# Substitutions in a nanobody designed against 4-hydroxybenzoyl-CoA thioesterase

The target is 4-hydroxybenzoyl-CoA thioesterase from Gammaproteobacteria.

Target sequence: MSTDKDRAVYVRTLPDSARLLHRGCYTMRWGDMDAFGHLNNAKYFTYFEQARVDWLLSIGTTHDLVLANISCTFICPLKFPATIAVELYGDTPGNSSMDSYYQLWNVDADNQLCAMGHGTIVWYDHHKACVIPVPSVVRHCLEA

Starting nanobody, numbered sequentially along the chain: EVQLVESGGGLVQAGGSLRLSCVASGIDIEYNQLAWYRQPPGNERDWVATILFDRPIYADSVKGRFTVSRDNAKNTLYLQMNSLEPEDTATYYCWDVTNNIWGQGTLVTVSS

Computed backbone of the complex, before any changes:
Amino acid sequence: MSTDKDRAVYVRTLPDSARLLHRGCYTMRWGDMDAFGHLNNAKYFTYFEQARVDWLLSIGTTHDLVLANISCTFICPLKFPATIAVELYGDTPGNSSMDSYYQLWNVDADNQLCAMGHGTIVWYDHHKACVIPVPSVVRHCLEA
Amino acid sequence: EVQLVESGGGLVQAGGSLRLSCVASGIDIEYNQLAWYRQPPGNERDWVATILFDRPIYADSVKGRFTVSRDNAKNTLYLQMNSLEPEDTATYYCWDVTNNIWGQGTLVTVSS
Repeated sequence: MSTDKDRAVYVRTLPDSARLLHRGCYTMRWGDMDAFGHLNNAKYFTYFEQARVDWLLSIGTTHDLVLANISCTFICPLKFPATIAVELYGDTPGNSSMDSYYQLWNVDADNQLCAMGHGTIVWYDHHKACVIPVPSVVRHCLEA
Repeated sequence: EVQLVESGGGLVQAGGSLRLSCVASGIDIEYNQLAWYRQPPGNERDWVATILFDRPIYADSVKGRFTVSRDNAKNTLYLQMNSLEPEDTATYYCWDVTNNIWGQGTLVTVSS
């Protein structure tokens, strides 16, 4: 009923059905700050990407995928130095796609939630230029 | 500072069982996921099993025969390997993916 309208609004909460796939802690790099002394808005996506890569490596699957979209709702700024925790969630797998959600926390500021991310992952074979099914191992991560 | 030490490997006949251990120090495995990988002789490392928080996930080649588990109090990851086959012969490693730290490995040899 309201799915199209809800997806036009920024994501501030996780769906109840989302499953935690990975949690990584990363040291913020000094060079990720913008000229105003805060984590560059574009760099949040780099931390989301690292959590996604670490998850896929931890379950032995390939990186044959693309993002159909990726968004970030910025809640609180971060300043170097900081320890960043990223939690990656998966939800709503289709035949070849999965919703991904990200929470980014400033561990050093009492685990303050600083950003929420959302993106649709599509499994894709670049050599054959075609969409491929979600790997069975990925489906297992969501079913348990 | 992070160290992973695998043990429990050895020579076993086909159909047999072994239990591998990976003792971690410098990290808390309750909050840092570890994965089991193996490297058959002359081949690349292949993923075997991971426990995602409380959910065990297996490679198709070992599903139903291997069980991954952990003991948070001992900071130890386990791999119970049953119904072993000669193609399971490999050096088995645990891997802290986020910190990119590998153990030294433990050799498992399955004879026919």

All structures and binding outcomes described here are computed predictions, not measurements.

## 1. Tyrosine in place of Thr98

The binder's Thr98, in CDR3, hydrogen-bonds to target His22 and rests against target Tyr26. With tyrosine here, predicted affinity is severely compromised. No reliable binding pose emerges, perhaps because the aromatic ring needs more room than this site offers.

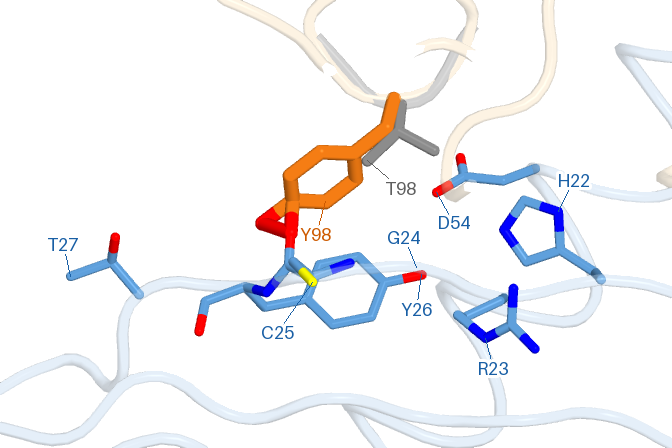
Tyrosine (orange) in place of Thr98 (gray), with target residues including His22 and Tyr26 in blue. The close-ups each come from a single predicted structure, whose polar contacts are dashed; the text follows the consensus of the predictions, so the two can differ.

## 2. Tryptophan in place of Tyr31

Tyr31, in CDR1, only grazes target Arg23. The modelled interface with tryptophan is plausibly as stable as before. The larger ring lies against Arg23, but this contact appears to add little, and tyrosine stays.

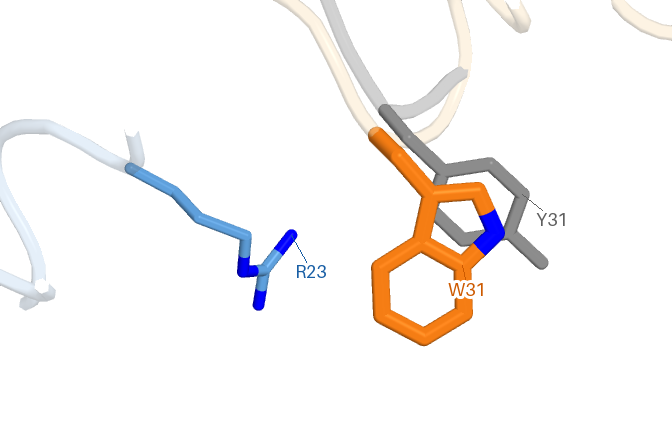
Tryptophan in place of Tyr31, with target Arg23.

## 3. Asparagine in place of Trp95

Trp95, in CDR3, leans on Leu57 of a target helix. The asparagine design shows a large loss in predicted affinity. It cannot be placed on the target with confidence, which suggests that a small polar amide cannot replace the indole's broad hydrophobic contact.

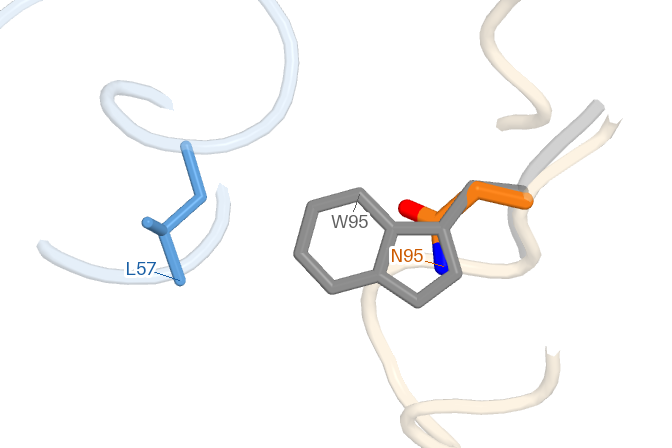
Asparagine in place of Trp95, with target Leu57.

## 4. Isoleucine in place of Arg55

Arg55, in CDR2, hydrogen-bonds to the target backbone at Leu20 and Cys141 and lies against target Arg19 despite their like charges. With isoleucine, computed affinity goes down sharply, and the pose becomes uncertain. Isoleucine's side chain cannot donate hydrogen bonds, and their loss probably outweighs any relief from repulsion.

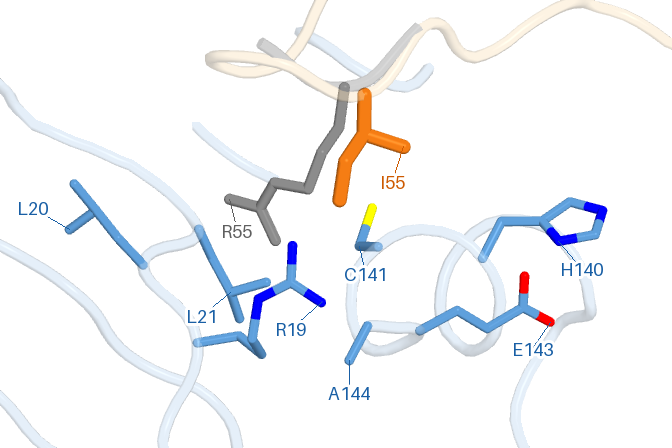
Isoleucine in place of Arg55, with target residues including Arg19, Leu20 and Cys141.

## 5. Glutamine in place of Thr98

The binder's Thr98 still contacts target His22 and Tyr26. The glutamine design is predicted to bind less tightly than the parent sequence. Glutamine keeps the Tyr26 contact but trades the His22 hydrogen bond for one to the backbone of target Cys25. Its longer side chain may fit less well against this strand.

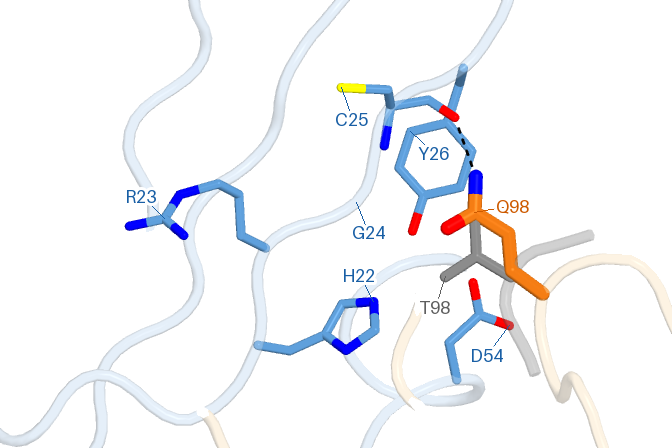
Glutamine in place of Thr98, with target residues including His22, Cys25 and Tyr26.

## 6. Threonine in place of Gln33

Gln33, in CDR1, hydrogen-bonds to target His22. It would seem that threonine leaves predicted affinity higher, and this design becomes the parent sequence. Thr33 only brushes target Ser58 in this model, so its contacts do not explain the gain. A shorter side chain may simply be easier to accommodate.

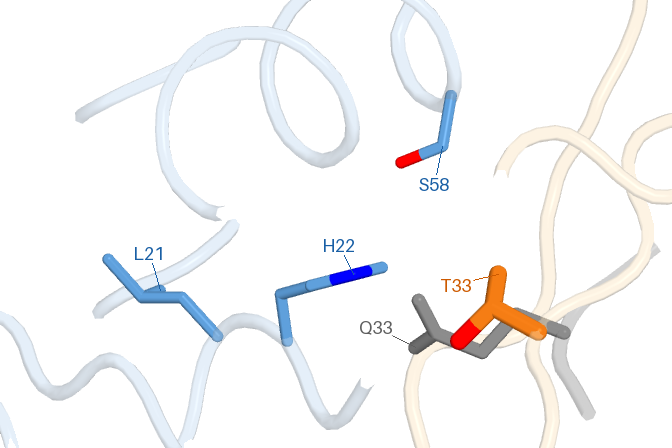
Threonine in place of Gln33, with target Leu21, His22 and Ser58.

## 7. Threonine in place of Asp28

Asp28, in CDR1, makes no persistent contact with the target. With threonine, predicted affinity is essentially unaltered. The new residue also finds no lasting partner, consistent with a position outside the interface, and aspartate stays.

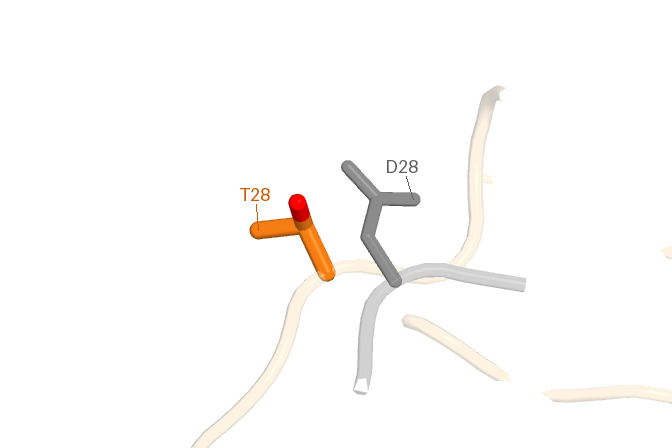
Threonine in place of Asp28, with no target residue near enough to draw.

## 8. Arginine in place of Tyr31

The binder's Tyr31 makes only glancing contact with target Arg23. After substitution with arginine, the modelled interface is plausibly more stable, and Arg31 joins Thr33 in the parent sequence. Arg31 sits near the like charge of Arg23, which does not explain the improvement. Nearby target Glu87 might compensate, although no salt bridge is evident at this stage.

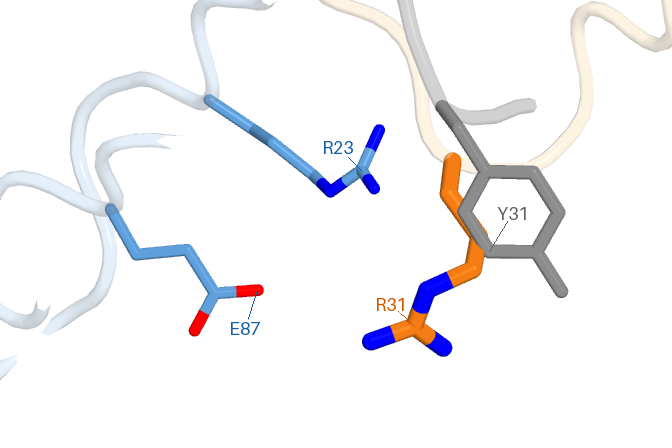
Arginine in place of Tyr31, with target Arg23 and Glu87.

## 9. Glutamine in place of Thr33

In the current parent sequence, Thr33 touches and hydrogen-bonds to target His22. Restoring glutamine brings a large loss in computed affinity. Gln33 keeps both interactions and adds a hydrogen bond to target Ser58, which binder Trp95 now also touches. However, binder Val97 loses target His22 and Asp54, and binder Ile57 loses target His140. The longer side chain seems to gain its extra bond at the expense of packing elsewhere.

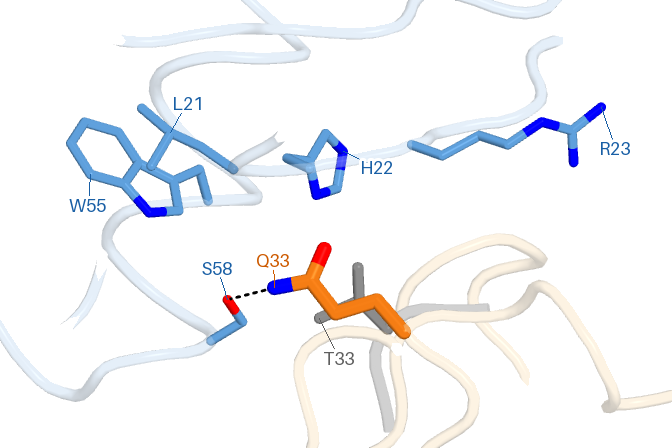
Glutamine in place of Thr33, with target residues including His22 and Ser58.

## 10. Glutamine in place of Arg31

The binder's Arg31 lies close to the positive charge of target Arg23. With glutamine, expected affinity holds steady. Gln31 removes the like-charge pairing and scarcely reaches Arg23, so a positive charge appears dispensable here. Arginine is retained.

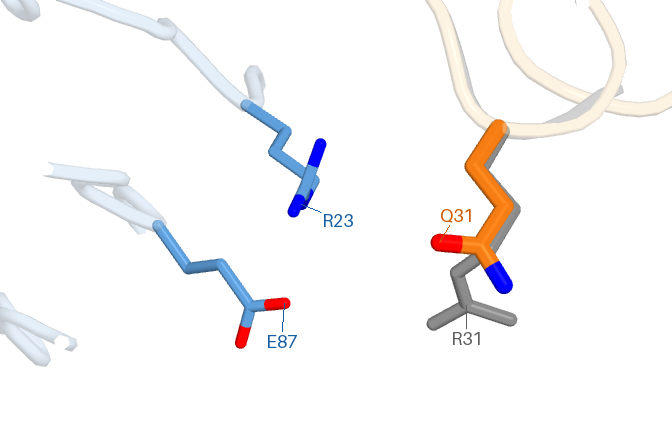
Glutamine in place of Arg31, with target Arg23 and Glu87.

## 11. Histidine in place of Thr98

The binder's Thr98 now lies along target Arg23, Gly24 and Cys25, hydrogen-bonding to the Arg23 backbone and pairing its own backbone with that of Cys25. The histidine design is predicted to bind far less tightly than the parent sequence. His98 bonds to the Cys25 backbone and touches target Tyr26, but loses Arg23 and Gly24. Binder Thr33 also loses its bond to target His22, and CDR2 packing shifts. As with tyrosine and glutamine, excess size is the likely cause.

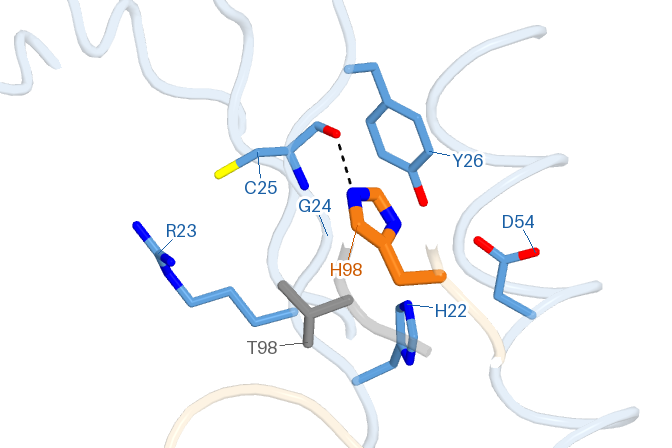
Histidine in place of Thr98, with target residues including Arg23, Gly24, Cys25 and Tyr26.

## 12. Serine in place of Asp28

The binder's Asp28 still has no regular partner on the target. Serine would seem to leave predicted affinity about where it was, and is not carried forward. Like threonine, it forms no lasting contact, again suggesting that this position contributes little.

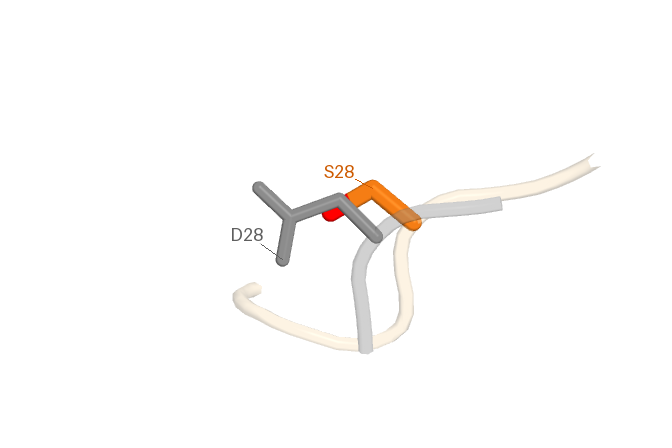
Serine in place of Asp28, with no target residue near enough to draw.

## 13. Glutamine in place of Thr50

Thr50, in CDR2, sits against target Ser58 and hydrogen-bonds to its backbone. With glutamine, predicted affinity is compromised. Gln50 bonds to the Ser58 side chain instead and also touches target Ile59. Target Arg23 gains hydrogen bonds to binder Asn32 and Thr33 but loses its contacts with binder Thr98, while binder Val97 parts from target His22. The extra length may shift the binder at the expense of CDR3.

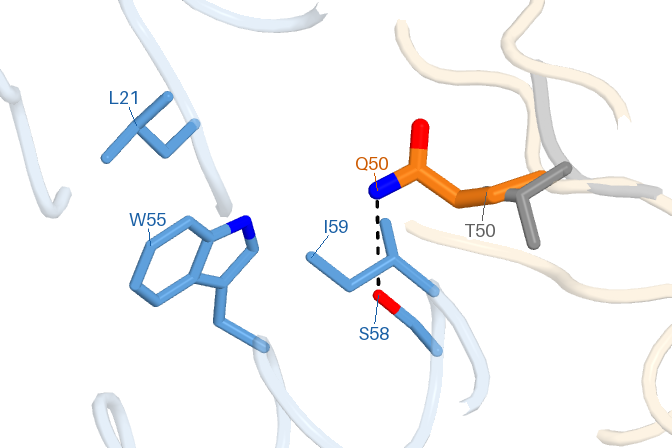
Glutamine in place of Thr50, with target residues including Ser58 and Ile59.

## 14. Lysine in place of Ala35

Ala35, in CDR1, lightly touches target Ser58. With lysine, the modelled interface is plausibly much less stable. No dependable pose is found, possibly because a long, charged side chain cannot fit where a methyl group faces the helix.

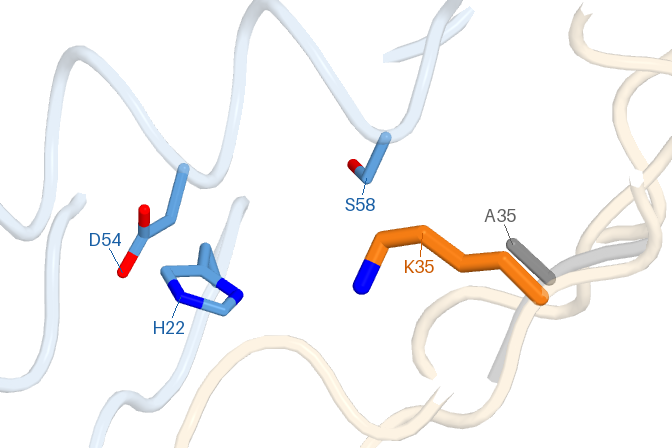
Lysine in place of Ala35, laid onto the parent sequence's pose, with target His22, Asp54 and Ser58.

## 15. Aspartate in place of Phe53

Phe53, in CDR2, contacts target Leu20 through Arg23 in the starting design, but only Leu20 in the current parent sequence. With aspartate, predicted affinity goes up, and the substitution is kept. Asp53 forms a salt bridge with target Arg23, while binder Arg31 now rests against that residue and bonds to it through its own backbone. The negative charge probably holds Arg23 in position and may ease repulsion between the two arginines.

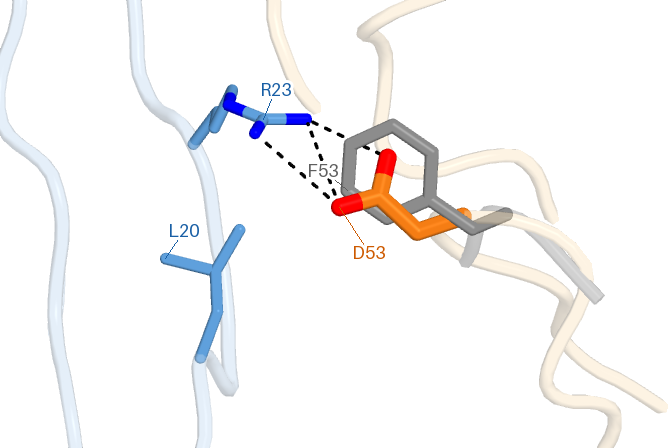
Aspartate in place of Phe53, with target Leu20 and Arg23.

## The final design and what the predictions favor

The best design carries threonine in place of Gln33, arginine in place of Tyr31 and aspartate in place of Phe53. It is predicted to bind far better than the starting nanobody, through a confidently modelled interface in which Arg31 also forms a salt bridge with target Glu87.

Final sequence: EVQLVESGGGLVQAGGSLRLSCVASGIDIERNTLAWYRQPPGNERDWVATILDDRPIYADSVKGRFTVSRDNAKNTLYLQMNSLEPEDTATYYCWDVTNNIWGQGTLVTVSS

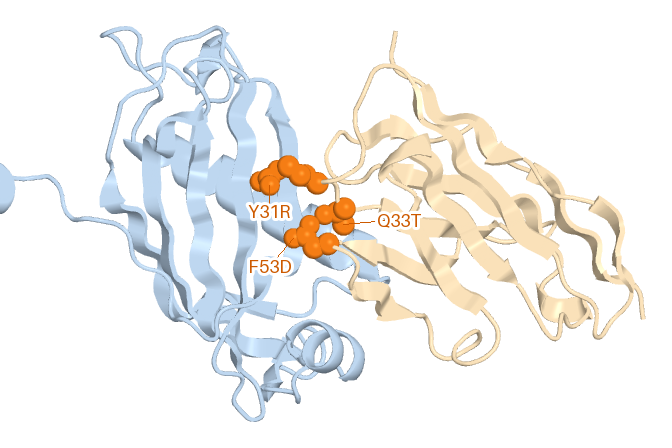
The final complex, with the target pale blue, the binder pale orange and the side chains that differ from the start as orange spheres.

Along the target strand from Arg19 to Cys25, the predictions favor compact polar residues and well-placed charges. Threonine suits binder positions 33 and 98, aspartate at 53 pairs with target Arg23, and arginine at 55 reaches the target backbone. At binder position 31, arginine and glutamine serve about equally, whereas position 28 appears indifferent to the substitutions tried.

Against the target helices, the predictions favor tryptophan at binder position 95 to cover target Leu57, with threonine at 50 and a small residue at 35 beside target Ser58. The binder's Trp47, Leu52, Ile57 and Val97 supply further packing across the site, and its Tyr37 bonds to the target backbone, although these positions remain untested.

The predictions disfavor larger side chains at binder positions 33, 35, 50 and 98, even those offering new hydrogen bonds, as well as the loss of Trp95's aromatic surface or Arg55's hydrogen-bond donors.